The target was the uncharacterized protein ycf35 from Guillardia theta: MSHFSKIKTALKDLDLLKQSLNDLAIKWYVKDNIVKGYKDQITFANIVIPQNNNYDIGFVWNGVEYQLVADLQFWQQPWSVEFFLNKLTQRYAYNSILKMANDTGFHPVNETVKENGLIKLTLQRWRP

The starting binder was an antibody Fv: VH: QVQLQESGPGLVKPSETLSLTCTVSGFLISDSKIHWVRQAPGKGLEWLGVIVGPWFYSYNTPFTSRLTISVDTSKNQFSLKLSSVTAADTAVYYCARDELVRIEHWGQGTLVTVSS VL: EIVLTQSPDFQSVTPKEKVTITCRASQSIYYPVHWYQQKPDQSPKLLIKHIIIYESGIPSRFSGSGSGTDFTLTINSLEAEDAATYYCQQTTSRNRTFGQGTKLEIK

Backbone model:
């Protein structure tokens, strides 16, 4: 327990989180819902991302959002924790906008990728 | 300028392993999504898999037992291996780069024929 | 597993005609499909991601539309250089499935 870090996110929709992980080709499970930590410490997670060192990464619902839960000593992803979350959050935000637009009768009509990697998305009501 | 070029043996015997490389330039491997797509003669496009950044990967379900996609960052090379090939694996093989949300840069493709 | 079915498989067309190609998904998808053009002996080329044209040099005669399960690619005034095979692709699922293709030939 004392070795797990819990990192706030803005990730609130499980299906969008799963979609965003899939978009990034990040493997995840819901099977055991267990994150393994240092000295056999275990916590439950809604999504588990396995690592080759058996110190898994989890996303855990806390009543408000899915927090990233991991023993950061044993983080072995090629991306830093910050870069990993930035990529996932960017993907999640894009998917959230597309879902909201589809659900409310809007569709994207323009997408611009700026030199710094920012994405600008312009929406239009499909029936004026 | 983004460039991708496939290379490989052209002819592979049945039951052997097909091995291809994709040599890349003009982008950072750490920010890349590289897809492998094939096209049998006279047929449509078939997605094989993707490698992201360059440690995450996903394979098309029929290929999970035979396909390996990997990277050698020191050589700017992505690799595809497909084991236990048959004549059905005869195709043009493409590597292609997907930026954030789209596949926009394709290699020229390389034909691999599976024949005795 | 999401299957994409294009219609028609083949169409012989006259220059200046409006051409519509359809792509139907086996289940509702959040991402509109991407459209690719492949000319003979060439690599595929991205035309439309979702319904938006992202690529420099794509003629304005190409447009995409649709949502849910039904998507279309429209060529408003066909030119001879548009003779090619067109593929839709979905990226909503982990398997990034292509449609079977639609071949356009000039009469």
């Amino acid at each position: 327990m004392s070795h797990f870090s819990k990192i706030k996110t803005a990730l609130k929709d499980l299906d969008l989180l799963k979609q965003s992980l899939n978009d990034l080709a990040i493997k995840w499970y819901v099977k055991d819902n267990i994150v393994k930590g240092y000295k056999d410490q275990i916590t439950f997670a809604n999504i588990v991302i396995p690592q080759n060192n058996n110190y898994d990464i989890g996303f855990v619902w806390n009543g408000v959002e899915y927090q990233l839960v991991a023993d950061l000593q044993f983080w072995q992803q090629p991306w830093s924790v910050e870069f990993f979350l930035n990529k996932l959050t960017q993907r999640y935000a894009y998917n959230s906008i597309l879902k909201m637009a589809n659900d409310t009768g809007f569709h994207p009509v323009n997408e611009t990728v700026k030199e710094n990697g920012l994405i600008k998305l312009t929406l239009q009501r499909w029936r004026p | 300028q983004v460039q991708l070029q496939e290379s490989g043996p052209g002819l592979v015997k049945p039951s052997e392993t097909l091995s291809l490389t994709c040599t890349v330039s003009g982008f950072l491997i750490s920010d890349s999504k590289i897809h492998w797509v094939r096209q049998a003669p006279g047929k449509g496009l078939e997605w094989l898999g993707v490698i992201v950044g360059p440690w995450f990967y996903s394979y098309n379900t029929p290929f999970t037992s035979r396909l390996t996609i990997s990277v050698d960052t020191s050589k700017n090379q992505f690799s595809l291996k497909l084991s236990s090939v048959t004549a059905a694996d005869t195709a043009v093989y493409y590597c292609a780069r997907d930026e954030l949300v789209r596949i926009e840069h394709w290699g020229q493709g390389t034909l691999v024929t599976v024949s005795s | 597993e999401i299957v994409l079915t294009q219609s028609p498989d083949f169409q012989s067309v006259t220059p200046k005609e409006k051409v519509t190609i359809t792509c139907r998904a086996s289940q509702s998808i959040y991402y509109p499909v991407h459209w690719y053009q492949q000319k003979p002996d060439q690599s595929p080329k991205l035309l439309i991601k979702h319904i938006i044209i992202y690529e420099s040099g794509i003629p304005s005669r190409f447009s995409g539309s649709g949502s849910g399960t039904d998507f279309t690619l429209t060529i408003n005034s066909l030119e001879a250089e548009d003779a090619a095979t067109y593929y839709c692709q979905q990226t909503t699922s982990r398997n990034r499935t292509f449609g079977q293709g639609t071949k356009l030939e000039i009469k």

Residues are numbered sequentially along each chain, not by an antibody scheme. Binder residues are labelled heavy or light, and all others belong to the target. Every structure and outcome here was computed, and none was measured in an assay.

At one side of the site, heavy CDR-H2 lay against target residues L24 to K27, P78 and W79. CDR-H3 and CDR-L1 met the helical stretch from R91 to K99, CDR-L2 covered H107 to V109, and CDR-L3 reached Q19, N22 and D23. Salt bridges joined heavy D31 to K87 and light K49 to E111. The starting Fv served as the template until a variant bettered it.

The first variant was light Y54H + light R94L. The tyrosine had no steady contact, and the arginine grazed N22 and W28. Under these replacements, predicted binding was essentially unaffected. The pose shifted and light L94 packed against A25 and K27, but CDR-H2 lost contacts nearby, so the changes may have cancelled.

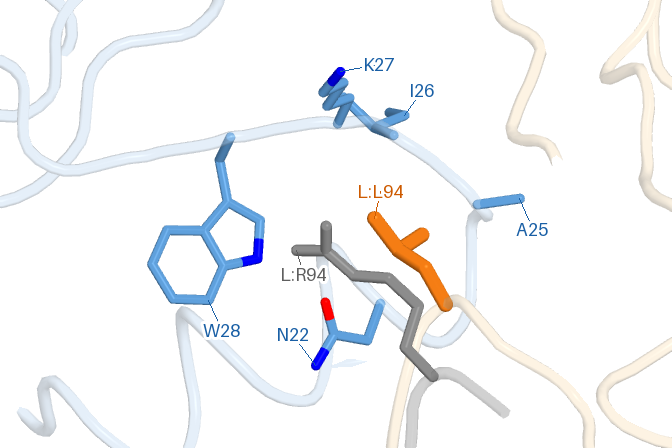
Light R94L near target N22, A25, K27 and W28, with the old side chain gray, the new one orange and target residues blue. Each close-up shows one of several predicted models, with close polar atoms joined by dashes; the discussion ignores those that don't recur across predictions.

In light I51W + light T91N + light R94I, the original isoleucine rested on H107, while the threonine brushed Q19 and D23 and the arginine N22 and W28. If tested, this variant was expected to come out behind the template. It could not be placed reliably on the target. Tryptophan may have been too bulky, but no contacts were available to confirm this.

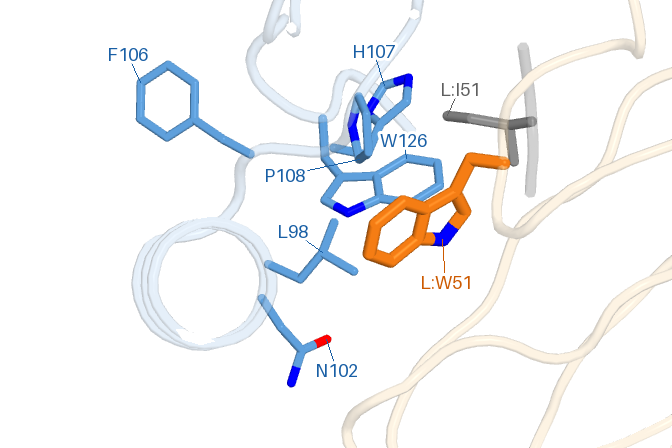
Light I51W near target H107, P108 and W126.

Heavy S30V + heavy V50Y + light T91N altered residues in marginal contact with W79, A25 and the Q19/D23 pair, respectively. After these replacements, the binder was predicted to bind far more loosely. No dependable pose emerged. Light T91N was shared with the preceding variant, making it a suspect, although it was never tried alone.

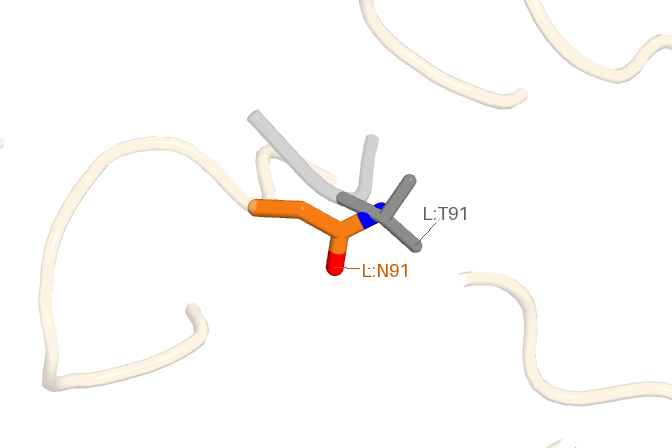
Light T91N, with no target residue close enough to be drawn.

Heavy Y57N + heavy S58K replaced neighbours that packed against K27 and A25, respectively. Grafting them onto the template greatly loosened its modelled grip. The pose was uncertain, but removing an aromatic ring from K27 while setting a positive charge nearby offered a plausible explanation.

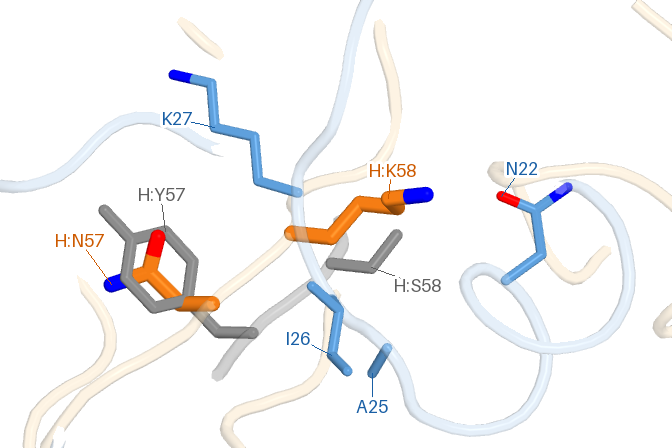
Heavy Y57N + heavy S58K near target N22, A25, I26 and K27.

In heavy S58Q + light P32Y, the serine had packed against A25 and the proline had no consistent partner. As far as predicted binding went, the pair was beneficial, and it became part of the template. Light Y32 packed against Q19 and L98 and hydrogen-bonded to N95, a bond that light Y31 gave up. Heavy Q58 only skimmed A25 and K27. The tyrosine's reach into unused surface was the likelier cause, though neither replacement was isolated.

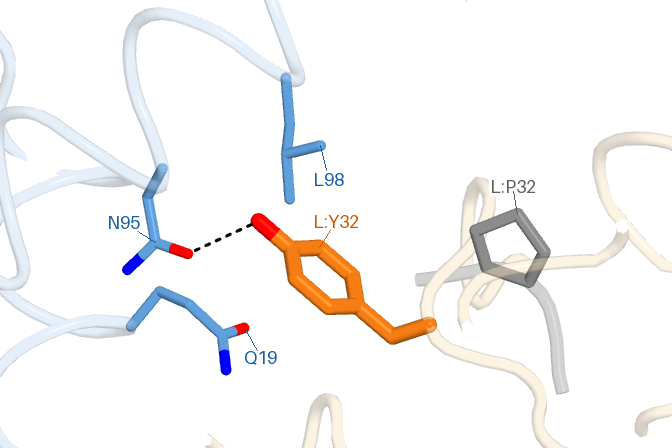
Light P32Y near target Q19, N95 and L98, with the old binder laid onto the new pose.

Next came heavy Y57S + light I52V. The tyrosine both packed against and hydrogen-bonded to K27, and the isoleucine lay on H107. Under this pair, computed binding was worse. Light V52 touched H107, P108 and W126, but heavy S57 scarcely reached the target and the salt bridge to K87 disappeared. Serine was probably too small to support the long K27 side chain as a ring could.

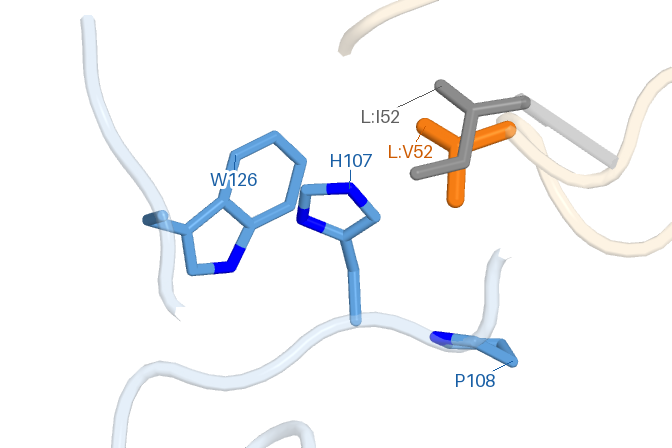
Light I52V near target H107, P108 and W126.

Heavy F56Y + light I53L changed a phenylalanine lying against A25, I26, P78 and W79, and an isoleucine lying along P108 to N110. In a test, this variant would be expected to finish ahead of the template, and both replacements were carried forward. Heavy Y56 kept the ring's contacts, added F84 and hydrogen-bonded to Q77, while light L53 extended to E111. Either could have helped, since each preserved existing packing while reaching a little farther.

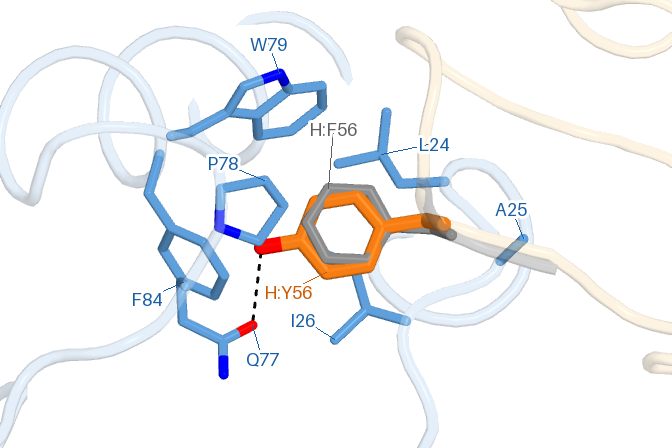
Heavy F56Y near target A25, I26, Q77, P78, W79 and F84.

Heavy D31N + heavy V101P replaced the aspartate paired with K87 and a valine then touching D23. After these changes, looser binding was predicted. Heavy P101 still touched D23, but heavy N31 offered K87 only a neutral hydrogen bond. The lost charge attraction may have been responsible, as may proline's restriction of the CDR-H3 backbone.

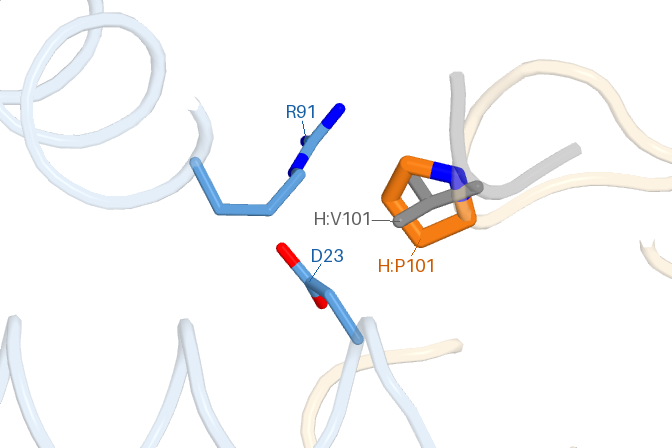
Heavy V101P near target D23 and R91.

In heavy S30F + heavy R102K, the serine had grazed W79 and the arginine had formed a salt bridge with E111. Grafting the pair onto the template left its predicted grip about the same. Heavy F30 packed against W79 and F83 and made a backbone hydrogen bond to W79, whereas heavy K102 found no steady partner. The aromatic gain perhaps offset the electrostatic loss.

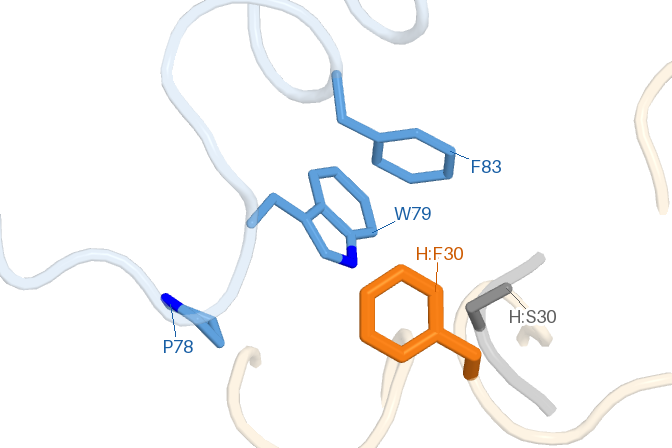
Heavy S30F near target P78, W79 and F83.

Heavy G53I + heavy Y57W altered residues with backbone hydrogen bonds to W79 and K27, respectively. For modelled binding, the combination was neutral. Heavy I53 lost its bond, but heavy P54 settled against P78 and W79, possibly compensating. Heavy W57 kept the bond to K27, suggesting that another aromatic residue could serve there.

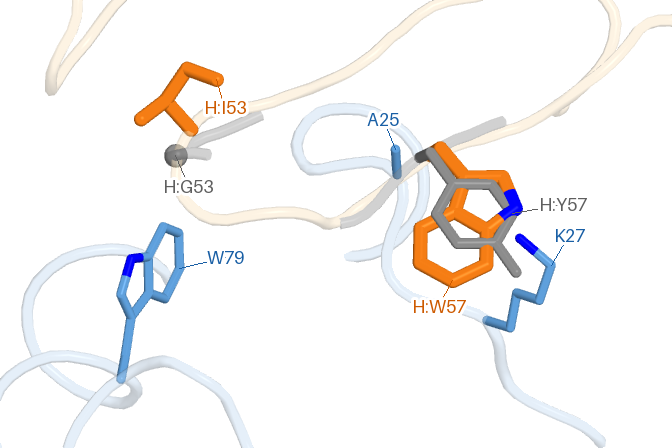
Heavy G53I + heavy Y57W near target A25, K27 and W79.

The next variant was heavy V52S + light Y31L. The valine packed against L24 and A25, while the tyrosine touched L98, N102 and P108 and hydrogen-bonded to the F106 backbone. Under these replacements, predicted binding hardly changed. Heavy S52 made only glancing contact, and light L31 packed against L98 and K99. New contacts between heavy K33 and D23 may have made up the difference.

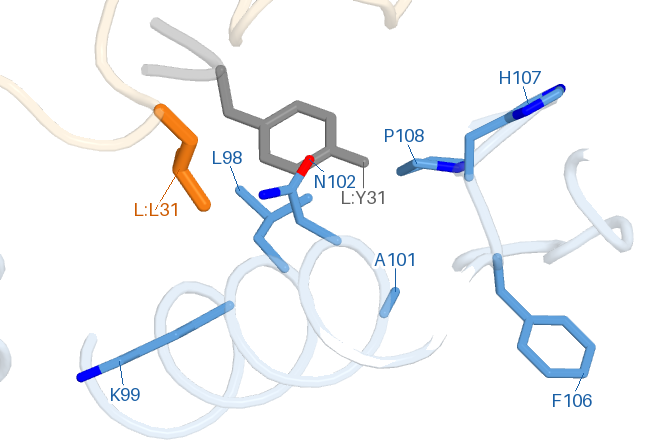
Light Y31L near target L98, K99, N102, F106 and P108.

Heavy V52K + light H50M + light L53W changed that same valine, a histidine that hydrogen-bonded to Y94 and packed against Y94 and L98, and the leucine along P108 to E111. If tested, the variant was expected to fall far behind the template. The pose shifted: heavy K52 lost L24, light M50 only brushed its partners, and light W53 lost P108. A charge on a nonpolar patch, a missing hydrogen bond and extra bulk could each have contributed.

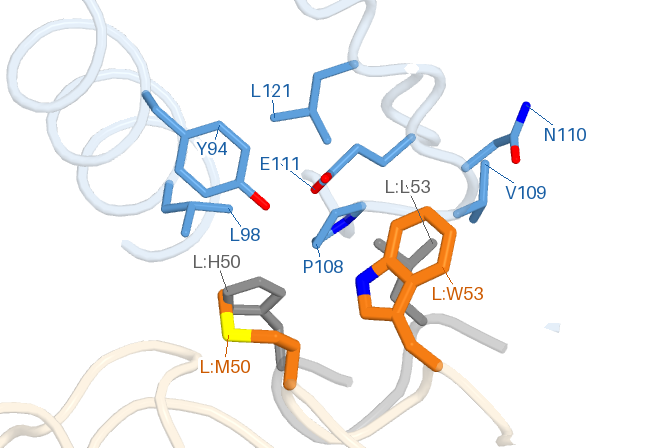
Light H50M + light L53W near target Y94, L98 and P108 to E111.

Heavy Y56Q + light T92H replaced the ring lodged among A25, I26, Q77 to W79 and F84, and a threonine that grazed Q19 and N22. Afterwards, the binder was predicted to hold more loosely. Light H92 gained hydrogen bonds to Q19 and N22, but heavy Q56 merely skimmed its surroundings. The added polar contacts apparently could not repay the loss of aromatic packing.

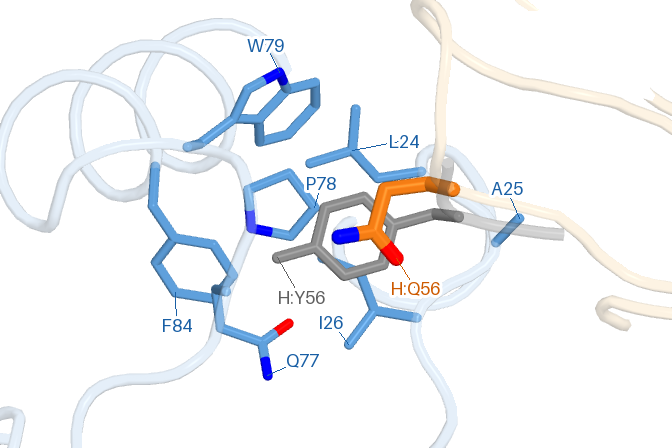
Heavy Y56Q near target A25, I26, Q77, P78, W79 and F84.

In heavy W55G + light L53N + light T92Y, the tryptophan had rested on P78, the leucine along P108 to E111, and the threonine lightly on Q19 and N22. Grafting these onto the template improved its computed grip, and all were kept. Light N53 retained P108 and hydrogen-bonded to E111, and light Y92 made a backbone hydrogen bond to Q19. Heavy G55 nearly lost P78, but heavy P54 now packed against W79. The new bonds or a more flexible CDR-H2 might explain the gain.

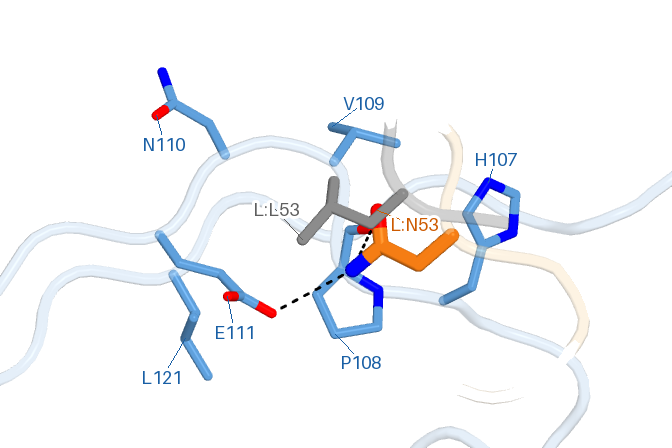
Light L53N near target H107 to E111 and L121.

Heavy Y57S + heavy E99L changed the tyrosine with a backbone hydrogen bond to K27 and a glutamate at the edge of R91. As far as predicted binding went, the pair was detrimental. Heavy L99 reached V113, but heavy S57 lost the bond to K27. Serine had done the same before, strengthening the inference that this position needed a ring.

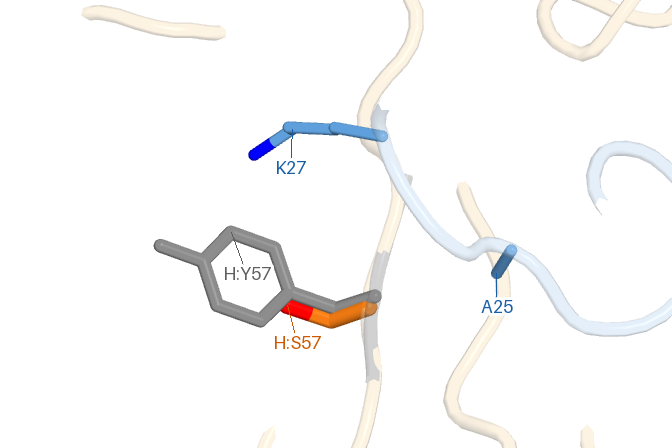
Heavy Y57S near target A25 and K27.

Heavy I103F + light Y31L + light N53L replaced an isoleucine without steady contacts, the tyrosine on L98, K99 and N102, and the asparagine at P108 and E111. Under these replacements, modelled binding was about the same. Heavy F103 found no partner, light L31 kept L98 and N102, and light L53 traded the E111 bond for packing against V109. Asparagine alone therefore seemed unlikely to explain the earlier gain.

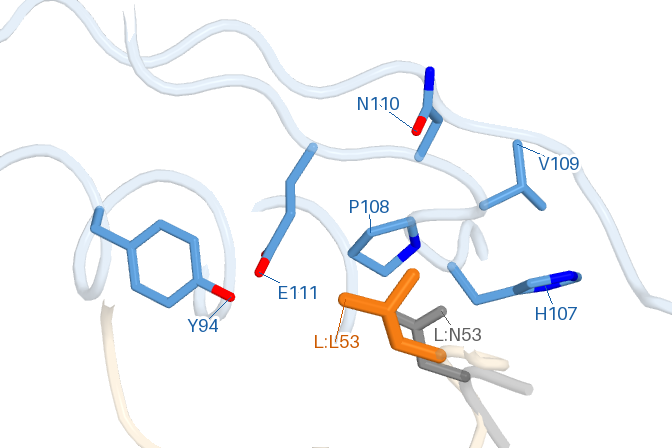
Light N53L near target Y94 and H107 to E111.

The best design carried heavy W55G + heavy F56Y + heavy S58Q + light P32Y + light I53N + light T92Y. It was predicted to bind far better than the starting Fv, although its modelled interface was only moderately certain.

Its sequence was: VH: QVQLQESGPGLVKPSETLSLTCTVSGFLISDSKIHWVRQAPGKGLEWLGVIVGPGYYQYNTPFTSRLTISVDTSKNQFSLKLSSVTAADTAVYYCARDELVRIEHWGQGTLVTVSS VL: EIVLTQSPDFQSVTPKEKVTITCRASQSIYYYVHWYQQKPDQSPKLLIKHIINYESGIPSRFSGSGSGTDFTLTINSLEAEDAATYYCQQTYSRNRTFGQGTKLEIK

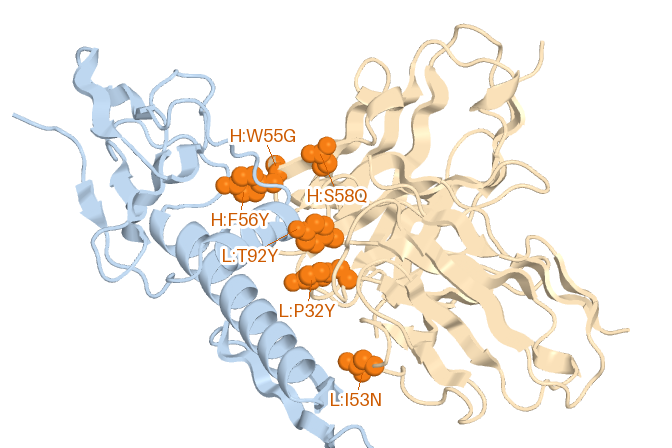
The final complex, with the target pale blue, the binder pale orange and side chains that differ from the start as orange spheres.

Overall, the predictions favored aromatic residues in CDR-H2: tyrosine at heavy 56, packed between the A25/I26 and P78/W79 loops and bonded to Q77, and tyrosine or tryptophan at heavy 57 beside K27. Against the helices, they favored tyrosine at light 32 and accepted tyrosine or leucine at light 31, with light H50, heavy L100 and heavy V101 covering Y94. The best design also kept heavy D31 opposite K87 and light K49 opposite E111, and held Q19 through backbone hydrogen bonds from CDR-L3. Light 53 accepted asparagine or leucine, and heavy 55 needed no large side chain.

The clearest things to avoid were polar, nonaromatic replacements at heavy 56 or 57. Lysine at heavy 52 or 58, tryptophan at light 51 or 53, asparagine at light 91 and loss of the heavy 31 charge also appeared only in variants predicted to bind worse. Because replacements always came in groups, each of these preferences remained an inference.